The target is a class II aldolase/adducin family protein from Carboxylicivirga. Its site is a largely helical surface rich in methionine and leucine, bordered by loops with charged and polar residues.

Target sequence: MHKESWIKDKKEVAKWMRRLYKKGLTTSLGGNISMRLDDDLIGITASETDKGKIKAKGIAIVTMQGKVVDSSLKVSMETGMHLAIYKTRPDVKAIVHAHAPMGSLFVAMDREVNTHLLAEAYTILGQPGMAEYGAPGSKKLADKVALVSKTSNVILMKNHGVLAVGSSMLQAFDRIEVLENAAKMTVLTSMLNNKDELNNDQIAELKNLFG

Starting minibinder, 75 residues with three helices: SGRYFDDDDSGYTADERAMLERSMDEMLDELEDGYRRGELDPFNEVLYEVLRKARNGERPSSSDFFESLRRLRRR

Predicted complex (target, then binder):
Amino acid sequence: MHKESWIKDKKEVAKWMRRLYKKGLTTSLGGNISMRLDDDLIGITASETDKGKIKAKGIAIVTMQGKVVDSSLKVSMETGMHLAIYKTRPDVKAIVHAHAPMGSLFVAMDREVNTHLLAEAYTILGQPGMAEYGAPGSKKLADKVALVSKTSNVILMKNHGVLAVGSSMLQAFDRIEVLENAAKMTVLTSMLNNKDELNNDQIAELKNLFG
Amino acid sequence: SGRYFDDDDSGYTADERAMLERSMDEMLDELEDGYRRGELDPFNEVLYEVLRKARNGERPSSSDFFESLRRLRRR
């Protein structure tokens, strides 16, 4: 594996991280994004980097065992969490961890986001999982999130933030955006004290079309 | 006495409503910026109309809201 072959991958991760910040889905130092490069390597955003301006030089290449192979960058303290997910889910090619404003309220309130208000939310999100609290960067958090990732592509992490996985960067990113919209809809329908959820026939139809 | 929620009819606690209303005010400020620039997508147009009416003391129409939702579901 040659270092020059990673520059395109690093640019890709950096581009999506900048978009996450520009869309208001994370803070300047918060959140982290990774991409599976091959069976043994990921590219992941470094710690203590301005996420709104991050470039390829801010992306570390890390083995599935946690060894940094290409730089002296300080890797994200949450690298272990990303690696645990990749080991649990061979199909996952990308992970987006964000501090989305509305989704973060739900992790603070310990309330579920309603995915039955819009067909897009039901289809894209499935059933979001909830990971119990673990300190950022801890093995406990990594283990809890990896366990939830067995059955959910979108994970609310109690008192922390949100995470989505995908078979592509676009899919993982879209899942974060759709989650944020579903959280907004959950609050709005509660404010209106009225909702018109997808019924069983509509759910069955969506499962046939997208399942 | 919230601008967006009546007491007890939302299913949220008073503390939760206070937290939500602060975030809804911030979201509405951003939506107003997008509205002025002509940059709201269809989903954000629905959010803007509902939140704007609620902040102004108007009662948002549930029927108009659900009609807008049905249009989004077809996309």
């Amino acid at each position: 594996m040659h270092k020059e072959s990673w520059i395109k991958d690093k640019k890709e991760v950096a581009k999506w991280m900048r978009r996450l910040y520009k869309k208001g889905l994370t803070t300047s130092l918060g959140g982290n994004i990774s991409m599976r490069l091959d069976d043994d390597l990921i590219g992941i955003t470094a710690s203590e980097t301005d996420k709104g301006k991050i470039k390829a030089k801010g992306i570390a290449i890390v083995t599935m065992q946690g060894k940094v192979v290409d730089s002296s960058l300080k890797v994200s303290m949450e690298t272990g969490m990303h690696l645990a997910i990749y080991k649990t889910r061979p199909d996952v090619k990308a992970i987006v961890h964000a501090h989305a404003p509305m989704g973060s309220l739900f992790v603070a309130m310990d309330r579920e986001v309603n995915t039955h208000l819009l067909a897009e939310a039901y289809t894209i999100l499935g059933q979001p999982g909830m990971a119990e609290y673990g300190a950022p960067g801890s093995k406990k958090l990594a283990d809890k999130v990896a366990l939830v990732s067995k059955t959910s592509n979108v994970i609310l992490m109690k008192n922390h933030g949100v995470l989505a996985v995908g078979s592509s960067m676009l899919q993982a990113f879209d899942r974060i955006e759709v989650l944020e919209n579903a959280a907004k809809m959950t609050v709005l329908t509660s404010m209106l004290n009225n909702k018109d959820e997808l019924n069983n026939d509509q759910i069955a139809e969506l499962k046939n079309l997208f399942g | 006495s919230g601008r967006y929620f009546d007491d007890d009819d939302s299913g949220y606690t008073a503390d939760e409503r206070a937290m939500l209303e602060r975030s809804m005010d911030e979201m509405l400020d951003e939506l107003e910026d997008g509205y002025r620039r002509g940059e709201l997508d269809p989903f954000n147009e629905v959010l803007y109309e509902v939140l704007r009416k609620a902040r102004n003391g108007e009662r948002p129409s549930s029927s108009d809201f659900f009609e807008s939702l049905r249009r989004l579901r077809r996309r």

Every structure and change in binding described here is a computational prediction, not an observation. Residues named with numbers above 100 are the target's, and the rest are the binder's. Each mutant is built on and compared with the current lead, initially the starting design.

## Mutant 1

What do E16V and M24F do in helix 1, where Glu16 touches target Met109 and forms a salt bridge with Arg111, and Met24 meets Val187?

The pair is predicted to be very harmful, leaving no reliable binding pose. A lost charge pair or a crowded ring could be responsible.

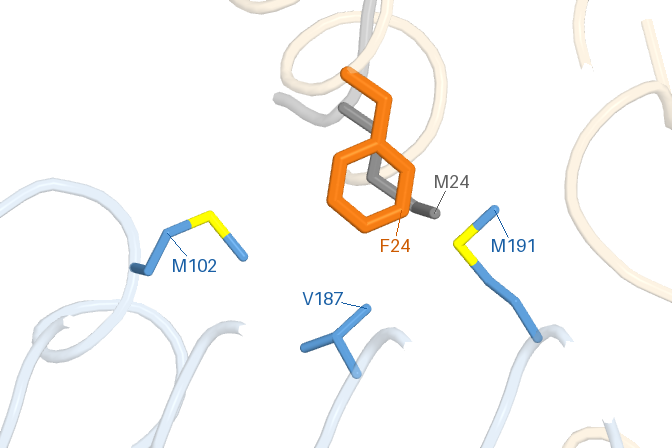
M24F beside target Met102, Val187 and Met191, with the old side chain gray, the new one orange and target residues blue. Here and below, any dashes link polar atoms that lie close in one sampled model; the description keeps to bonds found in a majority of the models.

## Mutant 2

How do G11Q and S23L fare, given that Gly11 in the opening loop makes a backbone hydrogen bond to target Arg111, and Ser23 in helix 1 grazes Met102 and Leu105?

Together they are predicted to be harmful, and the binder's placement becomes uncertain. Both edits enlarge small residues, perhaps where room is limited.

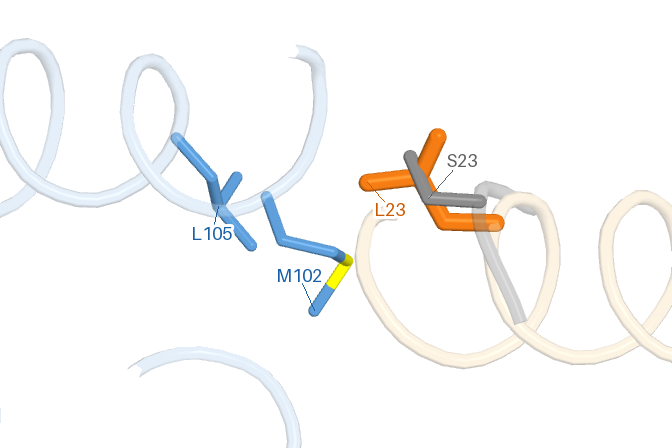
S23L with target Met102 and Leu105.

## Mutant 3

What follows from F5I and L69F, when loop residue Phe5 rests on target Ser190 and Met191, and Leu69 in helix 3 on Met185?

This mutant is predicted to be harmful, with no dependable pose. Both positions stay hydrophobic, so shape may matter at one or both.

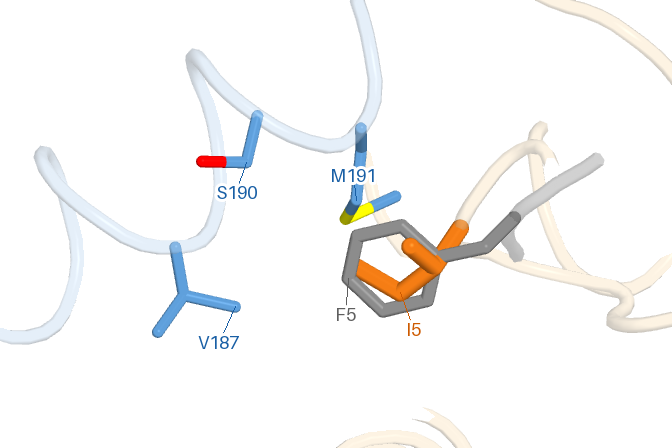
F5I near target Val187, Ser190 and Met191.

## Mutant 4

What does Y12D do to the loop, where Tyr12 lies against target Arg111 and Ser190?

This edit alone is predicted to be severely harmful. No convincing pose remains. Although aspartate could pair with arginine, it probably cannot replace the ring's broad packing surface.

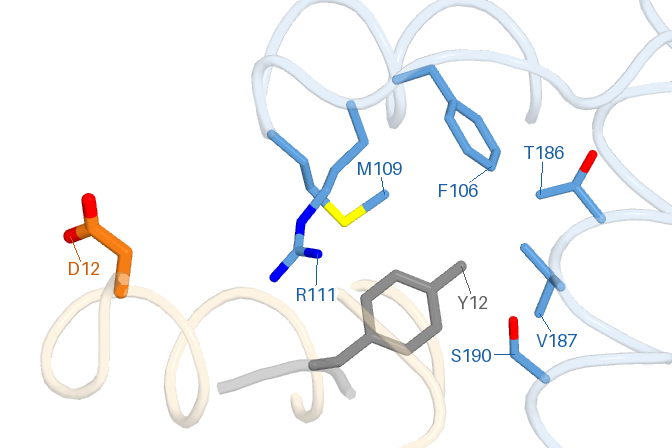
Y12D laid onto the earlier pose, near target Met109, Arg111 and Ser190.

## Mutant 5

What about S62K and R73Y in helix 3, where Ser62 touches target Asn194 and Arg73 only brushes Leu117, Leu118 and Ala119?

The combination is predicted to be helpful and becomes the current lead. Lys62 packs against target Leu192 and Leu198, and Tyr73 against Leu209 and Phe210. Binder Phe66 and Leu69 also reach the target's last helix, while Phe5, Met19 and Ala54 lose contacts. Covering this extra hydrophobic surface plausibly outweighs the losses.

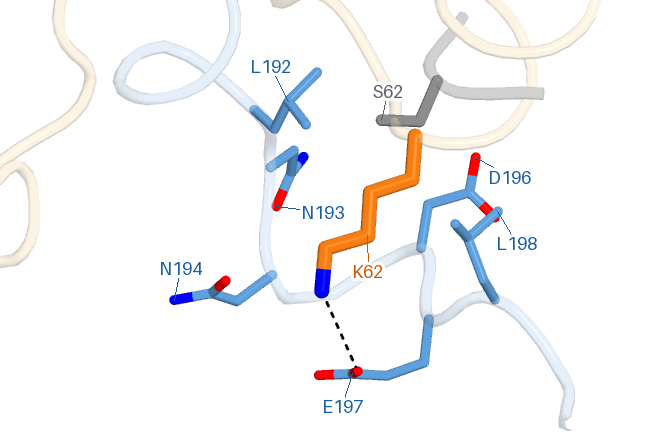
S62K, with the old binder laid onto the new pose, near target Leu192, Asn194 and Leu198.

## Mutant 6

How does S23I fare alone, with Ser23 still at the edge of target Met102 and Leu105?

It is predicted to be very harmful, and the binder cannot be placed confidently. Along with the mutant containing S23L, this suggests that bulky aliphatic groups fit poorly here despite the hydrophobic neighbors.

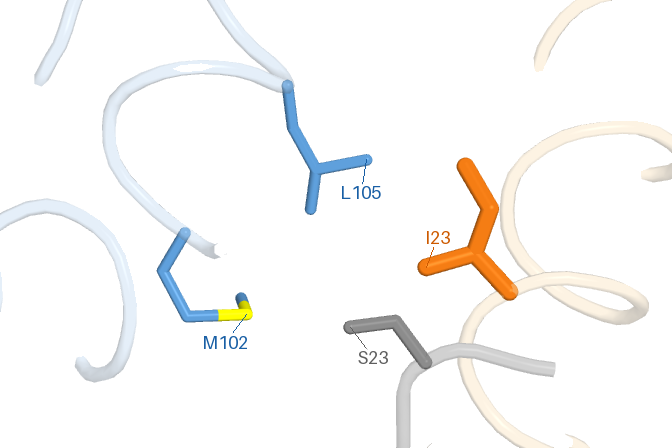
S23I with target Met102 and Leu105.

## Mutant 7

What if G11Q comes with M19D, where Gly11 hydrogen-bonds to target Arg111 and Met19 in helix 1 skims Leu105 and Met109?

A strongly harmful effect is predicted, again without a trustworthy pose. Charge beside a nonpolar patch may be costly, though the glutamine could contribute too.

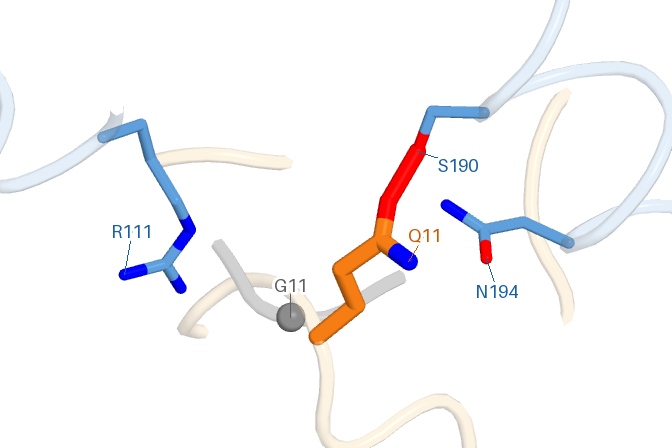
G11Q near target Arg111, Ser190 and Asn194.

## Mutant 8

What comes of Y12F and Y73R, when Tyr12 contacts target Met109, Arg111 and Ser190, and Tyr73 covers Leu209 and Phe210?

These edits are predicted to be harmful. Phe12 keeps the same partners, while Arg73 hydrogen-bonds to the backbone of target Leu117 and Asp196 and forms a salt bridge with Asp196. The pose shifts, and binder Lys62 and Phe66 lose packing. The new polar bonds may not repay that loss, although the missing hydroxyl at position 12 could also matter.

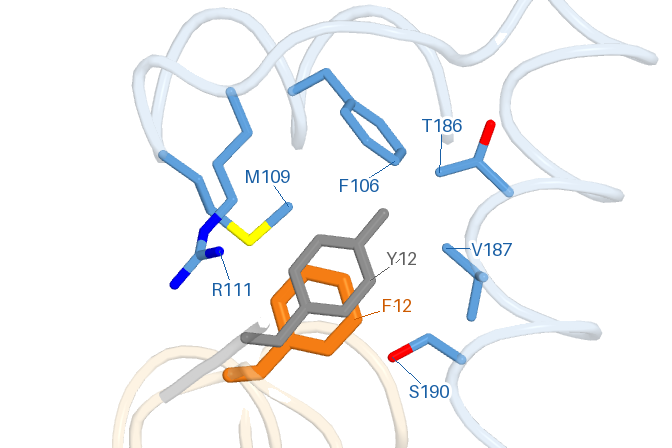
Y12F near target Met109, Arg111 and Ser190.

## Mutant 9

What does V46F do in helix 2, where Val46 has no consistent contact with the target?

The edit is predicted to be helpful and joins the current lead. Phe46 reaches target Met185 and Leu188, probably burying nonpolar surface that valine is too short to cover.

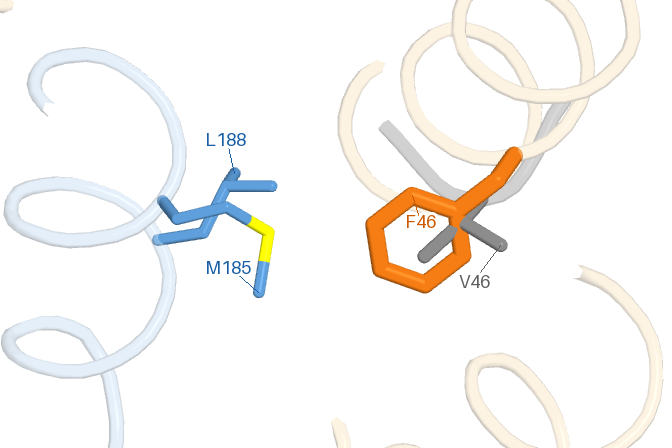
V46F with target Met185 and Leu188.

## Mutant 10

How do R59V and K62H fare, when loop residue Arg59 touches target Leu192, and Lys62 now lies along Asp196 and Leu198 and hydrogen-bonds to the Glu197 backbone?

They are predicted to be highly harmful. Val59 still meets target Leu192, but His62 touches only Asn194, and binder Phe46 and Phe66 lose contacts. Histidine may lack the reach that lets lysine secure this target loop.

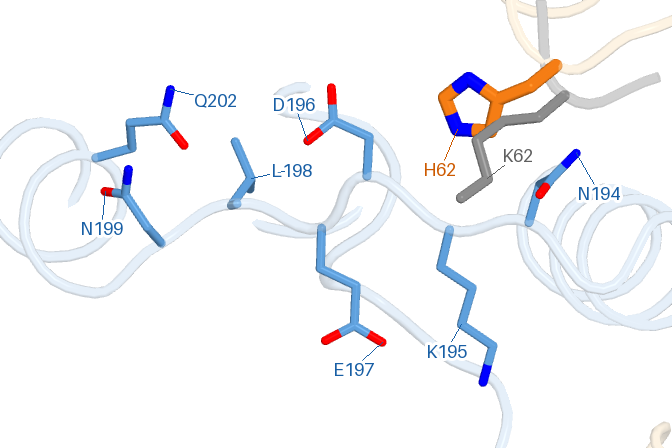
K62H near target Asn194, Asp196, Glu197 and Leu198.

## Mutant 11

What happens with G11E and M24F, given Gly11's backbone bond to target Arg111 and Met24's contacts with Val187 and Met191?

The effect is predicted to be harmful. Yet Glu11 keeps the backbone bond, adding a salt bridge to target Arg111 and a hydrogen bond to Ser190, and Phe24 retains both partners. Binder Leu47 loses target Lys184, but the contacts offer no clear explanation.

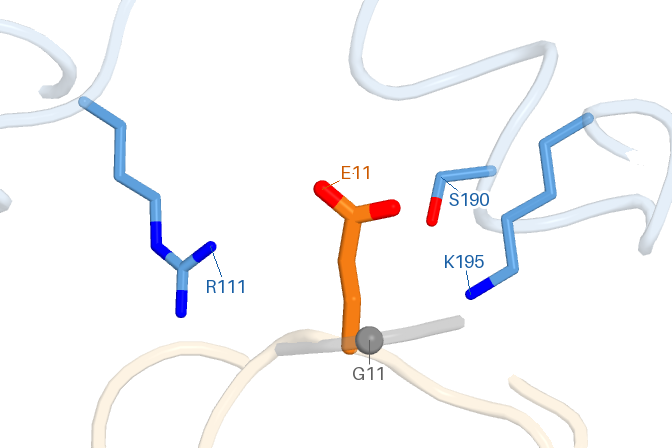
G11E near target Arg111, Ser190 and Lys195.

## Mutant 12

What about R59Y and R70H, where Arg59 leans on target Leu192 and Arg70 in helix 3 forms a salt bridge with Glu205?

This pairing is predicted to be very harmful, and no reliable pose emerges. Mostly uncharged histidine would likely weaken the bridge, but both mutants that replace Arg59 do badly, so either edit could matter.

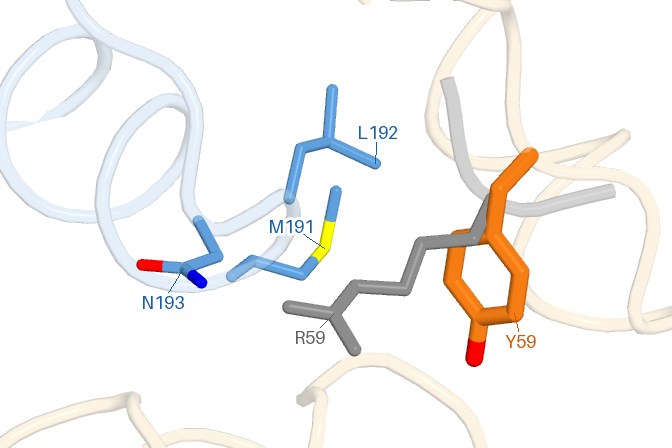
R59Y near target Met191, Leu192 and Asn193.

## Mutant 13

What do P60W and S61N do in the loop before helix 3, where Pro60 contacts target Met191 and Ser61 grazes Leu192?

They are predicted to be harmful. Trp60 meets target Leu192 instead, Asn61 has no stable partner, and binder Phe65 loses target Thr189. Proline's rigidity may help position the following helix.

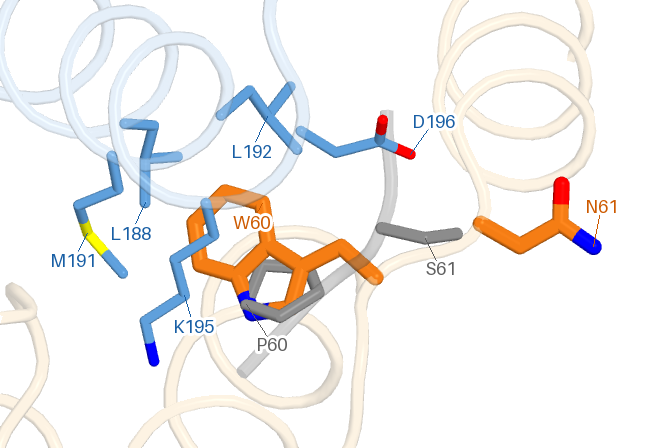
P60W and S61N near target Leu188, Met191 and Leu192.

## Mutant 14

How do M24I and L47V fare, with Met24 against target Val187 and Met191, and Leu47 in helix 2 against Lys184 and Leu188?

Predicted to be helpful as a pair, both pass into the current lead. Ile24 keeps only target Val187, and Val47 just brushes its former partners. However, binder Asn44 gains a hydrogen bond to target Lys184, Met27 reaches Met102, and Phe5 reaches Ser190. Shorter side chains may let their neighbors settle closer.

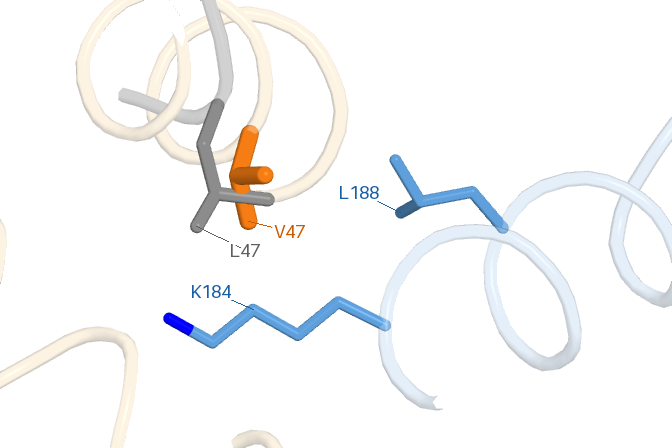
L47V with target Lys184 and Leu188.

## Mutant 15

What follows from L20V and F43Y, when Leu20 in helix 1 touches target Leu105 and Met109, and Phe43 in helix 2 sits among Leu118, Asn181, Lys184 and Met185?

The result is predicted to be severely harmful. Val20 trades target Leu105 for Val187, while Tyr43 loses Leu118 and hydrogen-bonds to the Asn181 backbone. Helix 3 gains contacts, but binder Ile24, Met27 and Phe46 lose some, suggesting disturbed central packing.

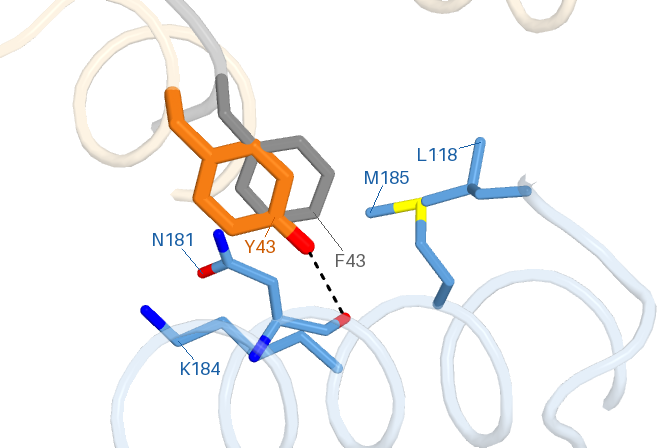
F43Y among target Leu118, Asn181, Lys184 and Met185.

## Mutant 16

What do D15E and V50F do, where Asp15 in helix 1 has no lasting target contact and Val50 in helix 2 touches target Leu188?

The two are predicted to be helpful together and are kept. Phe50 spans target Leu188, Met191 and Leu192, and binder Ile24 gains Met191. Glu15 still lacks a steady partner, so the ring is the likelier cause, though it is not tested alone.

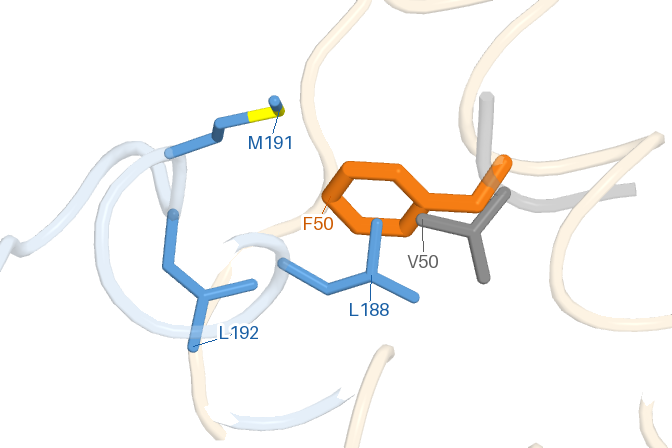
V50F with target Leu188, Met191 and Leu192.

## What the target wants

The best design carries D15E, M24I, V46F, L47V, V50F, S62K and R73Y. It has a confidently modelled interface and is predicted to bind far better than the start.

Its sequence: SGRYFDDDDSGYTAEERAMLERSIDEMLDELEDGYRRGELDPFNEFVYEFLRKARNGERPSKSDFFESLRRLYRR

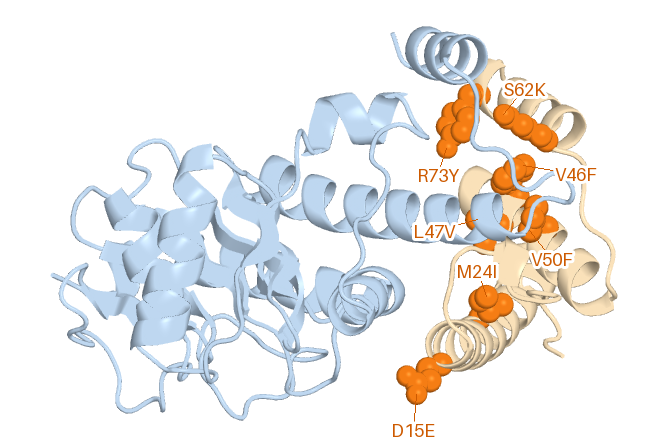
The whole final complex, with the target pale blue, the binder pale orange and side chains that differ from the start as orange spheres.

The predictions favor hydrophobic cover for the target stretch from Met185 to Leu192, supplied by binder Ile24, Phe43, Val47, Phe50, Leu51, Phe65 and Leu69. They favor a ring at position 50 and compact side chains at 24 and 47, each within a paired edit. Phe46 is favored when introduced, though it is not among the final contacts.

Around this core, they favor an aromatic residue at 12 and retaining Gly11 and Glu16 beside target Arg111. On helix 3, they favor long Lys62 by target Asp196, positive Arg70 opposite Glu205, and aromatic Tyr73 against Phe210.

They disfavor aspartate at 12, bulky aliphatic residues at 23 and, less certainly, replacing Arg59 or Pro60. They also tend to go against new polar bonds that come at the cost of existing packing.